# An antibody against an acidic loop and a charged helix

How do you grip a surface whose charge changes sign from one side to the other? Our site, on a BolA-like protein from Dothideomycetes, joins an acidic, proline-rich loop to a helix where a leucine sits among glutamates, lysines and an arginine. Covering those charges strips water from them, and a binder has to offer something in return.

Here is the target: MVPRVQRCYATEEQTPVEPPDYLDERELKVFETIKRELHPLKLDVQDISGGCGSMYAIDVVSERFKGLPVIKQHRLVNKILGDQMKDWHGVQLKTKAP

And here is the starting antibody Fv: VH: QVQLQQSGAELVKPGASVKLSCKASGYTFKKIIMYWVKQRPGQGLEWIGEIYTEDDSTNFNEKFKSKATLTVDKSSSTAYMQLSSLTSEDSAVYYCTRGVLMKYWGQGTLVTVSA VL: DIQMTQSPASLSVSVGETVTITCRASENIDYSLAWYQQKQGKSPQLLVYAASDLVDGVPSRFSGSGSGTQYSLKINSLQSEDFGSYYCQHYSGTSRTFGGGTKLEIK

This is the structural model for those sequences.
Amino acid sequence: MVPRVQRCYATEEQTPVEPPDYLDERELKVFETIKRELHPLKLDVQDISGGCGSMYAIDVVSERFKGLPVIKQHRLVNKILGDQMKDWHGVQLKTKAP
Amino acid sequence: QVQLQQSGAELVKPGASVKLSCKASGYTFKKIIMYWVKQRPGQGLEWIGEIYTEDDSTNFNEKFKSKATLTVDKSSSTAYMQLSSLTSEDSAVYYCTRGVLMKYWGQGTLVTVSA
Amino acid sequence: DIQMTQSPASLSVSVGETVTITCRASENIDYSLAWYQQKQGKSPQLLVYAASDLVDGVPSRFSGSGSGTQYSLKINSLQSEDFGSYYCQHYSGTSRTFGGGTKLEIK
């Protein structure tokens, strides 16, 4: 048998994003809501209010953004988050189509 | 790789207390929630409570609020649960687990309360 | 506190069959539901979170579904390694409750 170092190129298909285990309960809820609705290729959610749960940074890449200008991409995210944002003081959105 | 190593089995008398430990391997014992879960022989899983390693804040299942005390030692990356006033109802396997989704579990510690 | 009602309590089935386990919450948990597998003498293992998201490495024969108060775990084409106990758990808000469990046994 010829030994060879093999990379599994067939697995370059996008693995579904998983939440990191360090997300708090509020960050996790935001992460899961966006994941369910946008099926993102990349997703990062971070409370940037020092743990107060009132300001978030969200970085998301999704096929659902194709053909949309950035303002409509942001409107879609805002619609998806809905009532969760009611008590937020702000959100920093970074949205991108693949 | 996250690994949780729990302390060994305990055989204790009714009325005593026991302190169980759960040592995390790796650097990241900060800003994480540690959970404790009870399982009596042949029974299901029961959430006891949680402790946040950043500020030591706790939250308990009301059933266990007077039974269990949770602490952490950040310098040794170890979580502790003390069970007090032991009865036969406290005989169980106790697990520690890490993260809101409970993805990483310790191997469990058997506590047997016997006269 | 949110109660979780899991059914059935046990099932006796053969390899290759399809199994569905259900879990009902006493109030809306809005997809905050996980499924765990526990084999005899071992720690529980997370299979599904957010009602339908599989953990990496979990076989695709497992699937979760549901919303609101009603959730299910389905195992298609059961394998010999799938026997054991299954638990649902909600993580809505600051509390968590496990379902009573389902013991899956070889027929």
């Amino acid at each position: 048998m010829v030994p060879r170092v093999q990379r599994c190129y067939a697995t370059e298909e996008q693995t579904p994003v998983e939440p990191p285990d360090y997300l708090d309960e509020r960050e996790l809820k935001v992460f899961e809501t966006i994941k369910r609705e946008l099926h993102p290729l990349k997703l990062d959610v971070q409370d940037i209010s020092g743990g107060c749960g009132s300001m978030y940074a969200i970085d998301v890449v999704s096929e659902r953004f194709k053909g949309l200008p950035v303002i409509k991409q942001h409107r879609l995210v805002n619609k998806i988050l809905g009532d969760q944002m009611k008590d937020w003081h702000g959100v920093q959105l970074k949205t991108k189509a693949p | 790789q996250v690994q949780l190593q729990q302390s060994g089995a305990e055989l204790v008398k009714p009325g005593a207390s026991v302190k169980l430990s759960c040592k995390a391997s790796g650097y990241t014992f900060k800003k994480i929630i540690m959970y404790w879960v009870k399982q009596r022989p042949g029974q299901g899983l029961e959430w006891i409570g949680e402790i946040y390693t950043e500020d030591d804040s706790t939250n308990f299942n009301e059933k266990f609020k007077s039974k269990a005390t949770l602490t952490v030692d950040k310098s040794s990356s170890t979580a502790y649960m003390q069970l007090s006033s032991l009865t036969s109802e406290d005989s169980a396997v106790y697990y520690c687990t890490r993260g809101v989704l409970m993805k990483y579990w310790g191997q469990g510690t058997l506590v047997t309360v016997s006269a | 506190d949110i109660q979780m009602t899991q059914s059935p309590a046990s099932l006796s089935v053969s390899v290759g069959e399809t199994v569905t386990i259900t879990c009902r919450a006493s109030e809306n948990i809005d997809y905050s539901l996980a499924w765990y597998q526990q084999k005899q003498g071992k720690s529980p293992q997370l299979l599904v979170y957010a009602a339908s998201d599989l953990v990496d490495g979990v076989p695709s024969r497992f699937s979760g579904s549901g919303s609101g108060t009603q959730y299910s775990l389905k195992i298609n084409s059961l394998q010999s390694e799938d026997f054991g106990s299954y638990y649902c758990q909600h993580y809505s808000g600051t509390s968590r409750t496990f379902g009573g469990g389902t013991k899956l046994e070889i027929k």

Numbering runs sequentially along each chain. Every structure and effect here is computed rather than measured, with outcomes drawn from comparing predicted interfaces.

At the start, heavy-chain CDR-H3 meets the target's loop, from Glu18 to Asp21, and reaches Glu25 and Leu28 on the helix. The light chain mostly follows that helix, out to Arg36. Each trial makes a few swaps in the best design so far, which we call the incumbent.

## Around target Leu28 and the CDR-H1 rim

We begin with heavy-chain Leu101Thr + light-chain Ala50His, and predicted binding drops sharply. In the incumbent, Leu101 of CDR-H3 rests against target Pro19 and Leu28, while Ala50 of CDR-L2 lies against target Glu32. The variant cannot be placed reliably. Weakening a hydrophobic patch or crowding the helix could each explain that.

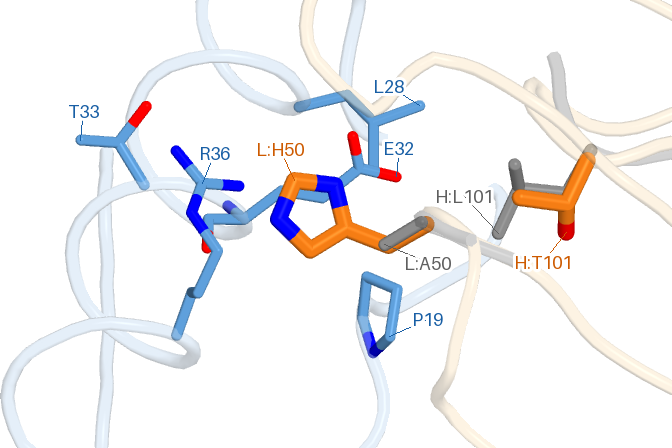
Heavy-chain Leu101Thr + light-chain Ala50His overlaid on the earlier pose, with old side chains gray, new ones orange, and target Pro19, Leu28, Glu32, Thr33 and Arg36 blue. Here and below, any dashes link polar atoms that lie close in one sampled model; the description keeps to bonds found in a majority of the models.

With heavy-chain Lys30Thr + Ile33Asn, the modelled interface is likely better than the incumbent's. Neither CDR-H1 position touches the target consistently, before or after, so the contacts do not explain the gain. Both swaps go forward.

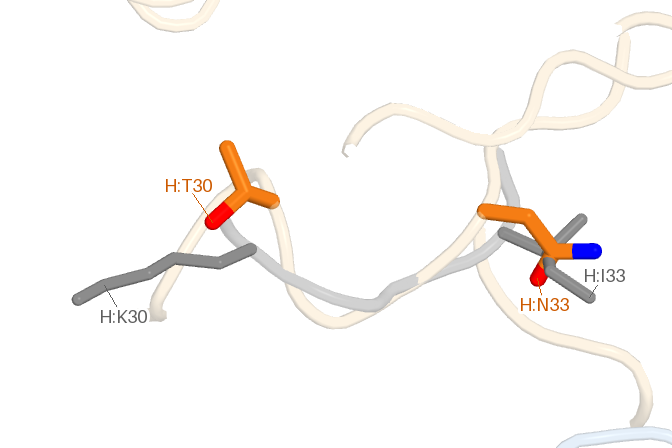
Heavy-chain Lys30Thr + Ile33Asn, with no target residue near enough to draw.

For heavy-chain Leu101Phe + light-chain Tyr91Lys, computed binding is much lower. Both original residues lean on target Leu28, and Tyr91, in CDR-L3, also lies against target Glu32 and hydrogen-bonds to it. You might expect lysine to pair with that glutamate, but no dependable pose emerges. Perhaps adding bulk and charge together spoils the fit around Leu28.

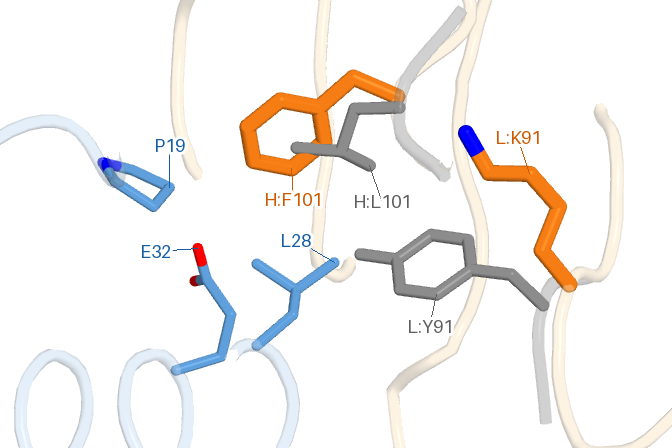
Heavy-chain Leu101Phe + light-chain Tyr91Lys beside target Pro19, Leu28 and Glu32.

## Along the helix and its surroundings

For the light-chain Tyr31Asp + Thr94Gly variant, predicted affinity falls far below the incumbent's. Tyr31 of CDR-L1 lies against target Arg36, and aspartate replaces that packing with a salt bridge. The backbone of light-chain Gly93 and Gly94 gains hydrogen bonds to target Glu25, while light-chain Asp53 loses its packing against target Lys35. The new polar contacts may not repay the lost packing, and glycine may also loosen CDR-L3.

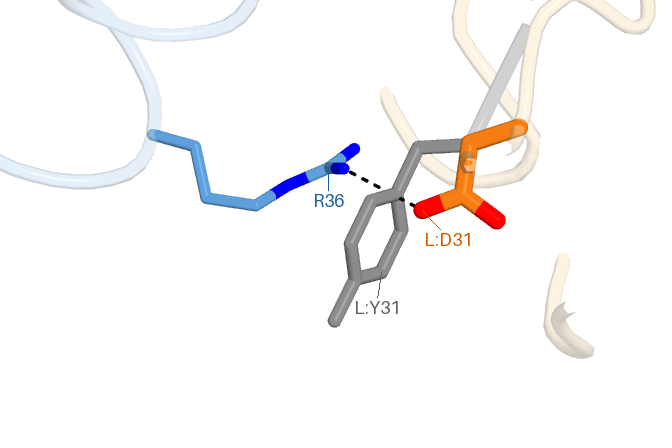
Light-chain Tyr31Asp beside target Arg36.

Next we try heavy-chain Ser57Lys + light-chain Ser95Thr, and binding rises in the model. Neither position, in CDR-H2 and CDR-L3 respectively, holds a lasting contact in either design. Elsewhere, heavy-chain Tyr35 gains a hydrogen bond to target Glu25, which suggests an indirect effect. This becomes the incumbent.

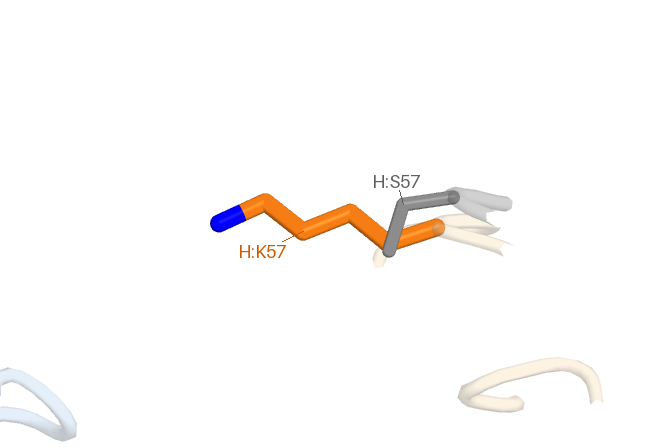
Heavy-chain Ser57Lys, with no target residue within drawing range.

The predicted interface for heavy-chain Val100Tyr + Tyr104Lys + light-chain Asp53Glu is likely far worse than the incumbent's. Val100 of CDR-H3 fits against target Asp24, Glu25 and Leu28, and tyrosine loses Asp24. Heavy-chain position 104 gives up a glancing touch on target Asp21, and the bond from heavy-chain Tyr35 to target Glu25 disappears. Light-chain Glu53 keeps the salt bridge to target Lys35 and adds packing. The bulky new ring may disturb its neighbours, though we cannot separate the three swaps.

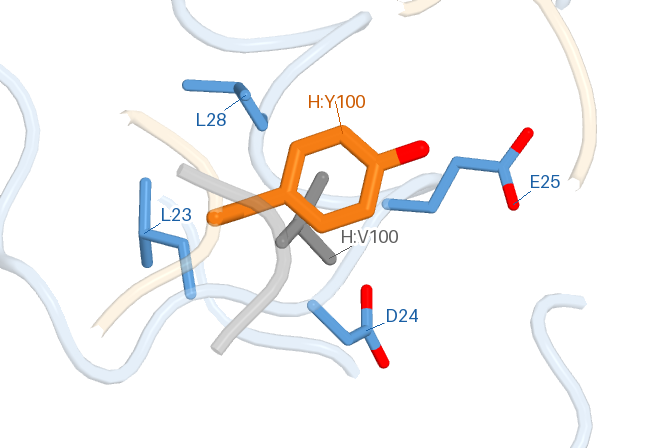
Heavy-chain Val100Tyr among target Leu23, Asp24, Glu25 and Leu28.

For light-chain Ala50Leu + Tyr91Leu, expected binding is much lower. Both original side chains touch target Glu32, and the variant has no trustworthy placement. Two leucines would plausibly crowd that carboxylate while offering it no hydrogen bond.

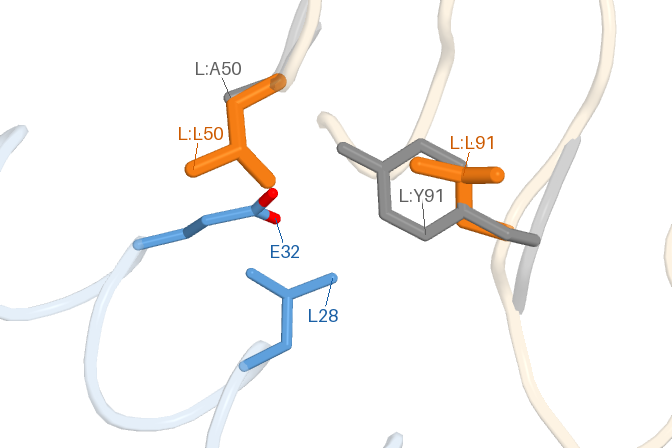
Light-chain Ala50Leu + Tyr91Leu overlaid on the earlier pose, with target Leu28 and Glu32.

For the heavy-chain Asp55Asn + light-chain Thr94Ser variant, predicted affinity stays about level. These modest swaps in CDR-H2 and CDR-L3 involve no persistent contact with the target, old or new, which probably explains why little changes. We keep the incumbent.

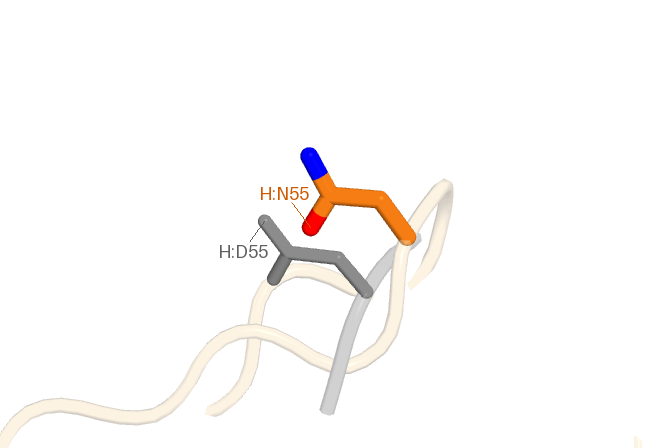
Heavy-chain Asp55Asn, with no target residue close enough to show.

## The acidic stretch from target Glu18 to Glu25

Now we try heavy-chain Leu101Asp + Lys103Glu, and modelled binding drops steeply. In the incumbent, Leu101 covers target Leu28 and Lys103 forms a salt bridge with target Glu18. The variant finds no convincing pose. A reasonable inference is that carboxylates suit neither spot, since one would face a hydrocarbon and the other an acidic loop.

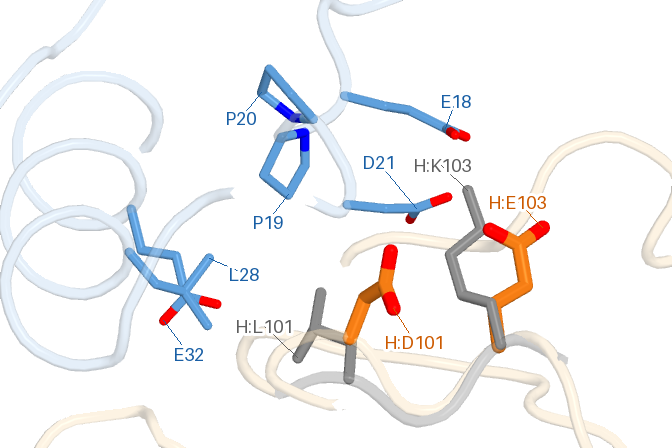
Heavy-chain Leu101Asp + Lys103Glu overlaid on the earlier pose, with target Glu18, Pro19, Pro20, Asp21, Leu28 and Glu32.

With heavy-chain Tyr35Lys + Gly99Lys + light-chain Tyr49Gly, the computed interface is likely far poorer than the incumbent's. Beforehand, heavy-chain Tyr35 hydrogen-bonds to target Glu25, and Gly99 grazes target Asp21. Light-chain Tyr49, a framework residue, rests on target Pro19 and hydrogen-bonds to target Lys35, linking loop and helix. The variant's placement is uncertain. Losing that link could be responsible, as could forcing in two long lysines.

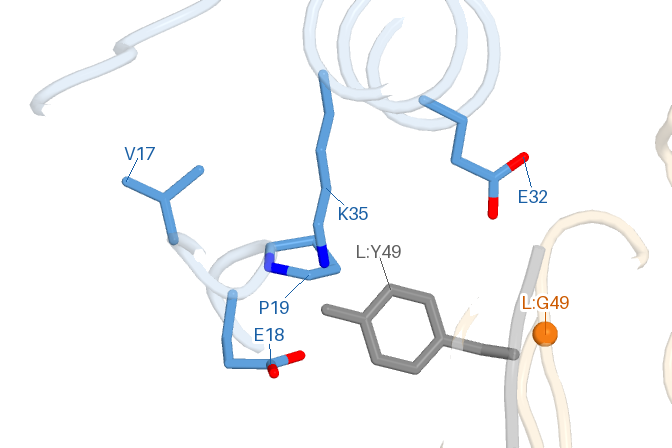
Light-chain Tyr49Gly with target Val17, Glu18, Pro19, Glu32 and Lys35.

For heavy-chain Tyr52Asn + light-chain Tyr31Asp, predicted binding is much lower. Tyr52 of CDR-H2 hydrogen-bonds to target Glu25 in the incumbent, and the shorter asparagine loses touch. Light-chain Asp31 again trades packing on target Arg36 for a salt bridge. Either change could be costly.

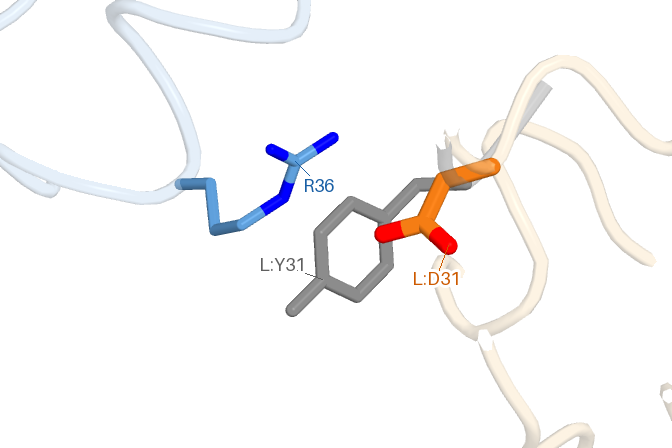
Light-chain Tyr31Asp next to target Arg36.

For the heavy-chain Tyr52Lys + Glu54Lys + light-chain Thr94Ser variant, computed affinity rises above the incumbent's. Lys52 turns the hydrogen bond with target Glu25 into a salt bridge, and heavy-chain Leu101 regains contact with target Pro19. The other two swapped positions make no regular contact before or after. A more positive CDR-H2 plausibly suits this acidic stretch, even at a distance, although no single swap can take the credit. All three go forward.

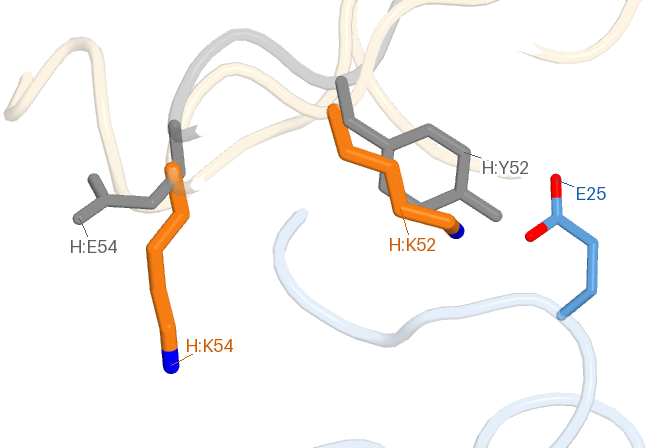
Heavy-chain Tyr52Lys + Glu54Lys with target Glu25.

## The light chain against target Glu32, Lys35 and Arg36

We try heavy-chain Arg98Gly + light-chain Tyr31Leu + Tyr91His, and binding drops in the model. Glycine removes the CDR-H3 salt bridge to target Asp21, and heavy-chain Lys103 loses its bridge to target Glu18. Leu31 still touches target Arg36, while His91 keeps target Leu28 but lets go of Glu32. Heavy-chain Tyr104 picks up packing and a hydrogen bond with target Asp21, apparently too little to compensate.

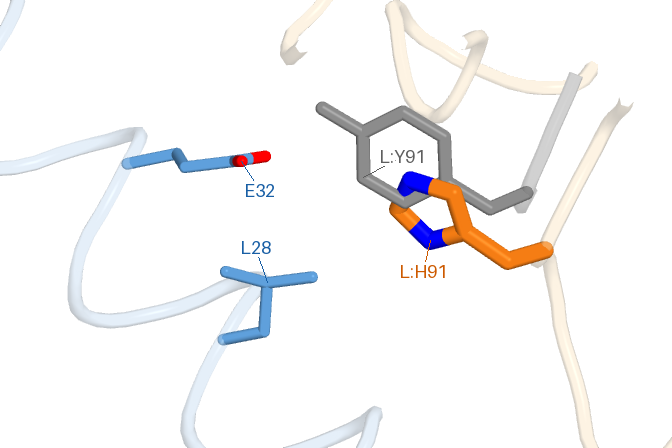
Light-chain Tyr91His with target Leu28 and Glu32.

The predicted interface for light-chain Asp53Phe + Tyr91Asn is likely on a par with the incumbent's. In CDR-L2, Phe53 exchanges a salt bridge to target Lys35 for packing against Lys35 and Arg36. Asn91 loses target Glu32 and only brushes Glu25 and Leu28, while light-chain Tyr49 settles against Glu32. So Tyr91 is replaceable in this setting, possibly because new packing offsets its loss. The incumbent stays.

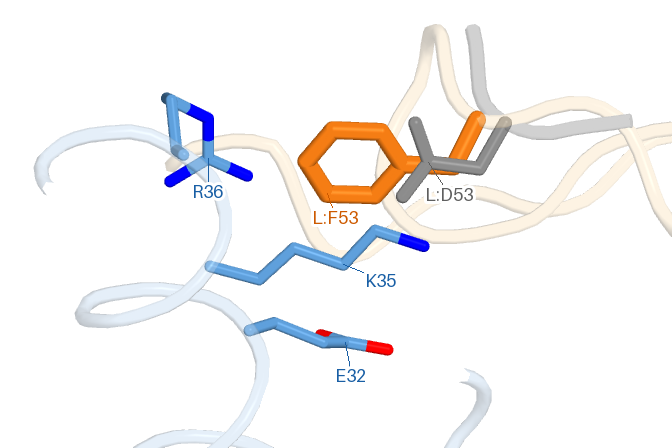
Light-chain Asp53Phe with target Glu32, Lys35 and Arg36.

For light-chain Tyr31Asp + Thr95Ser, expected binding is lower. Packing on target Arg36 again becomes a salt bridge, and position 95 stays without a firm contact. Heavy-chain Tyr35 loses its bond to target Glu25, and heavy-chain Val100 trades target Leu23 and Glu25 for Asp24. Tyr31Asp has now lost ground with three different companions. It is never tested alone, but an exposed ion pair, competing with water, may be worth less than a ring against arginine.

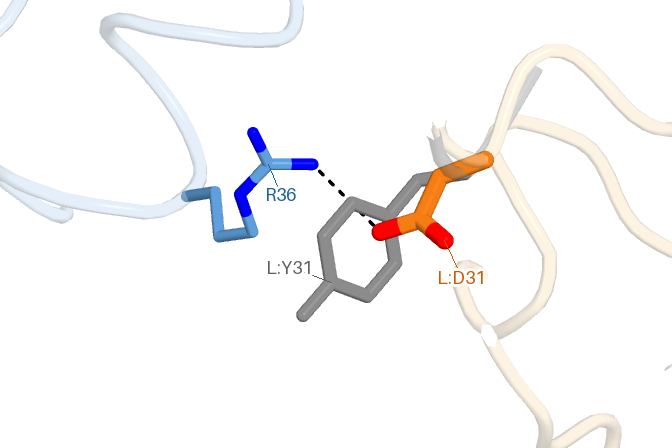
Light-chain Tyr31Asp shown with target Arg36.

## The loop at target Glu18 and Asp21

For the heavy-chain Lys103Arg + light-chain Asp56Lys variant, modelled affinity stays roughly level. Arginine keeps the salt bridge to target Glu18 and adds one to Asp21, but heavy-chain Leu101 slips off target Pro19. Position 56 of CDR-L2 keeps its backbone hydrogen bond to target Glu18, which may explain why reversing its charge is tolerated. Neither swap is kept.

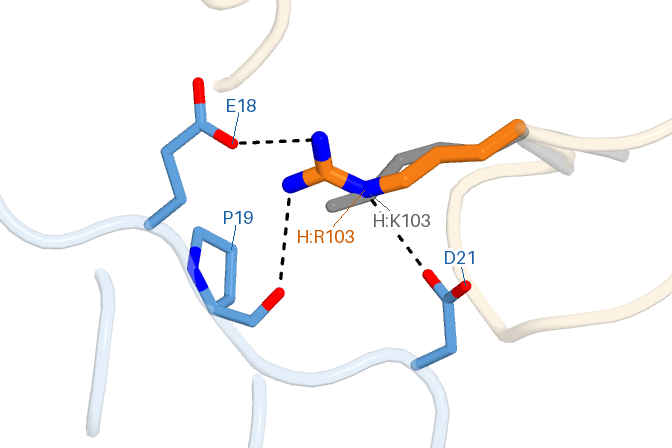
Heavy-chain Lys103Arg with target Glu18, Pro19 and Asp21.

We try heavy-chain Gly99Ser + light-chain Asp56Tyr, and predicted binding holds about steady. Serine sits against target Asp21, which glycine only skims, and Tyr56 preserves the backbone bond to target Glu18. Heavy-chain Val100 exchanges target Leu23 for Asp24, and heavy-chain Leu101 loses target Pro19. Gains and losses may simply cancel, and the incumbent stands.

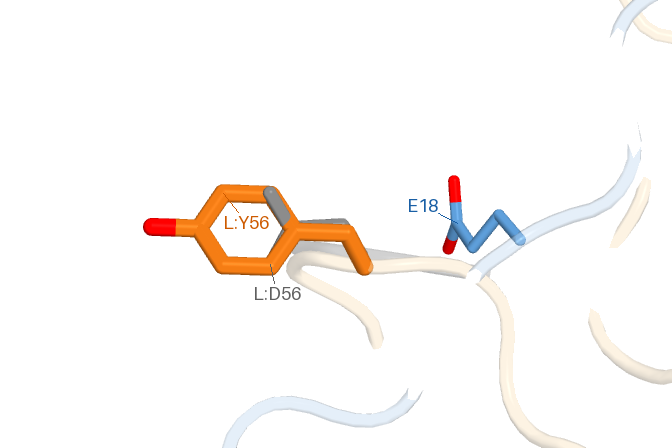
Light-chain Asp56Tyr with target Glu18.

## The whole interface

The best design carries heavy-chain Lys30Thr + Ile33Asn + Tyr52Lys + Glu54Lys + Ser57Lys and light-chain Thr94Ser + Ser95Thr. It is predicted to bind far better than the start, and its interface is modelled with confidence. Among the swapped residues, only heavy-chain Lys52 contacts the target consistently.

Here is its sequence: VH: QVQLQQSGAELVKPGASVKLSCKASGYTFTKINMYWVKQRPGQGLEWIGEIKTKDDKTNFNEKFKSKATLTVDKSSSTAYMQLSSLTSEDSAVYYCTRGVLMKYWGQGTLVTVSA VL: DIQMTQSPASLSVSVGETVTITCRASENIDYSLAWYQQKQGKSPQLLVYAASDLVDGVPSRFSGSGSGTQYSLKINSLQSEDFGSYYCQHYSGSTRTFGGGTKLEIK

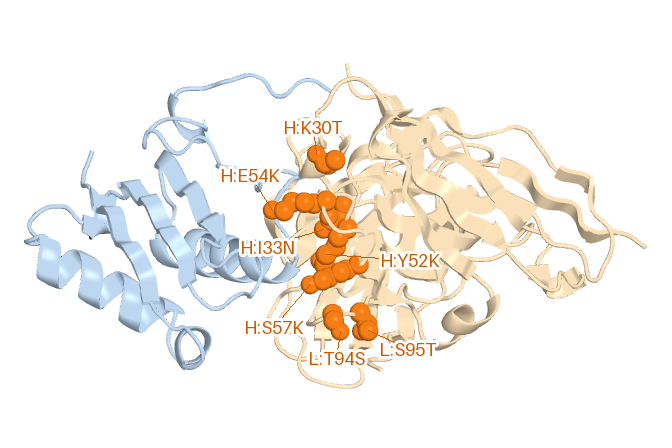
The whole final complex, with the target pale blue, the binder pale orange and side chains that differ from the start as orange spheres.

So what does this target want? Along its acidic stretch, the predictions favor positive partners: heavy-chain Lys103 or an arginine for target Glu18, heavy-chain Arg98 for target Asp21, and heavy-chain Lys52 with light-chain Arg96 for target Glu25, helped by a hydrogen bond from heavy-chain Tyr35.

In the middle, they favor aliphatic side chains of moderate size. Heavy-chain Val100 and Leu101 together cover target Pro19, Leu23 and Leu28, while heavy-chain Ile32 meets target Asp21 and Tyr22.

Along the helix, they favor a light chain with small Ala50 beside target Glu32, aromatic Tyr31 against target Arg36, Tyr49 spanning loop and helix, and acidic Asp30 opposite target Lys29. Light-chain Asp53 and Tyr91 serve target Lys35 and Glu32, though phenylalanine and asparagine together do about as well. Light-chain position 56 accepts very different side chains.

These lessons come from combined swaps, so each is an inference. With that caution, the predictions favor keeping acids out of CDR-H3, avoiding bulk at heavy-chain 100 and 101 and light-chain 50, and leaving the ring at light-chain 31 in place, even when a salt bridge is on offer.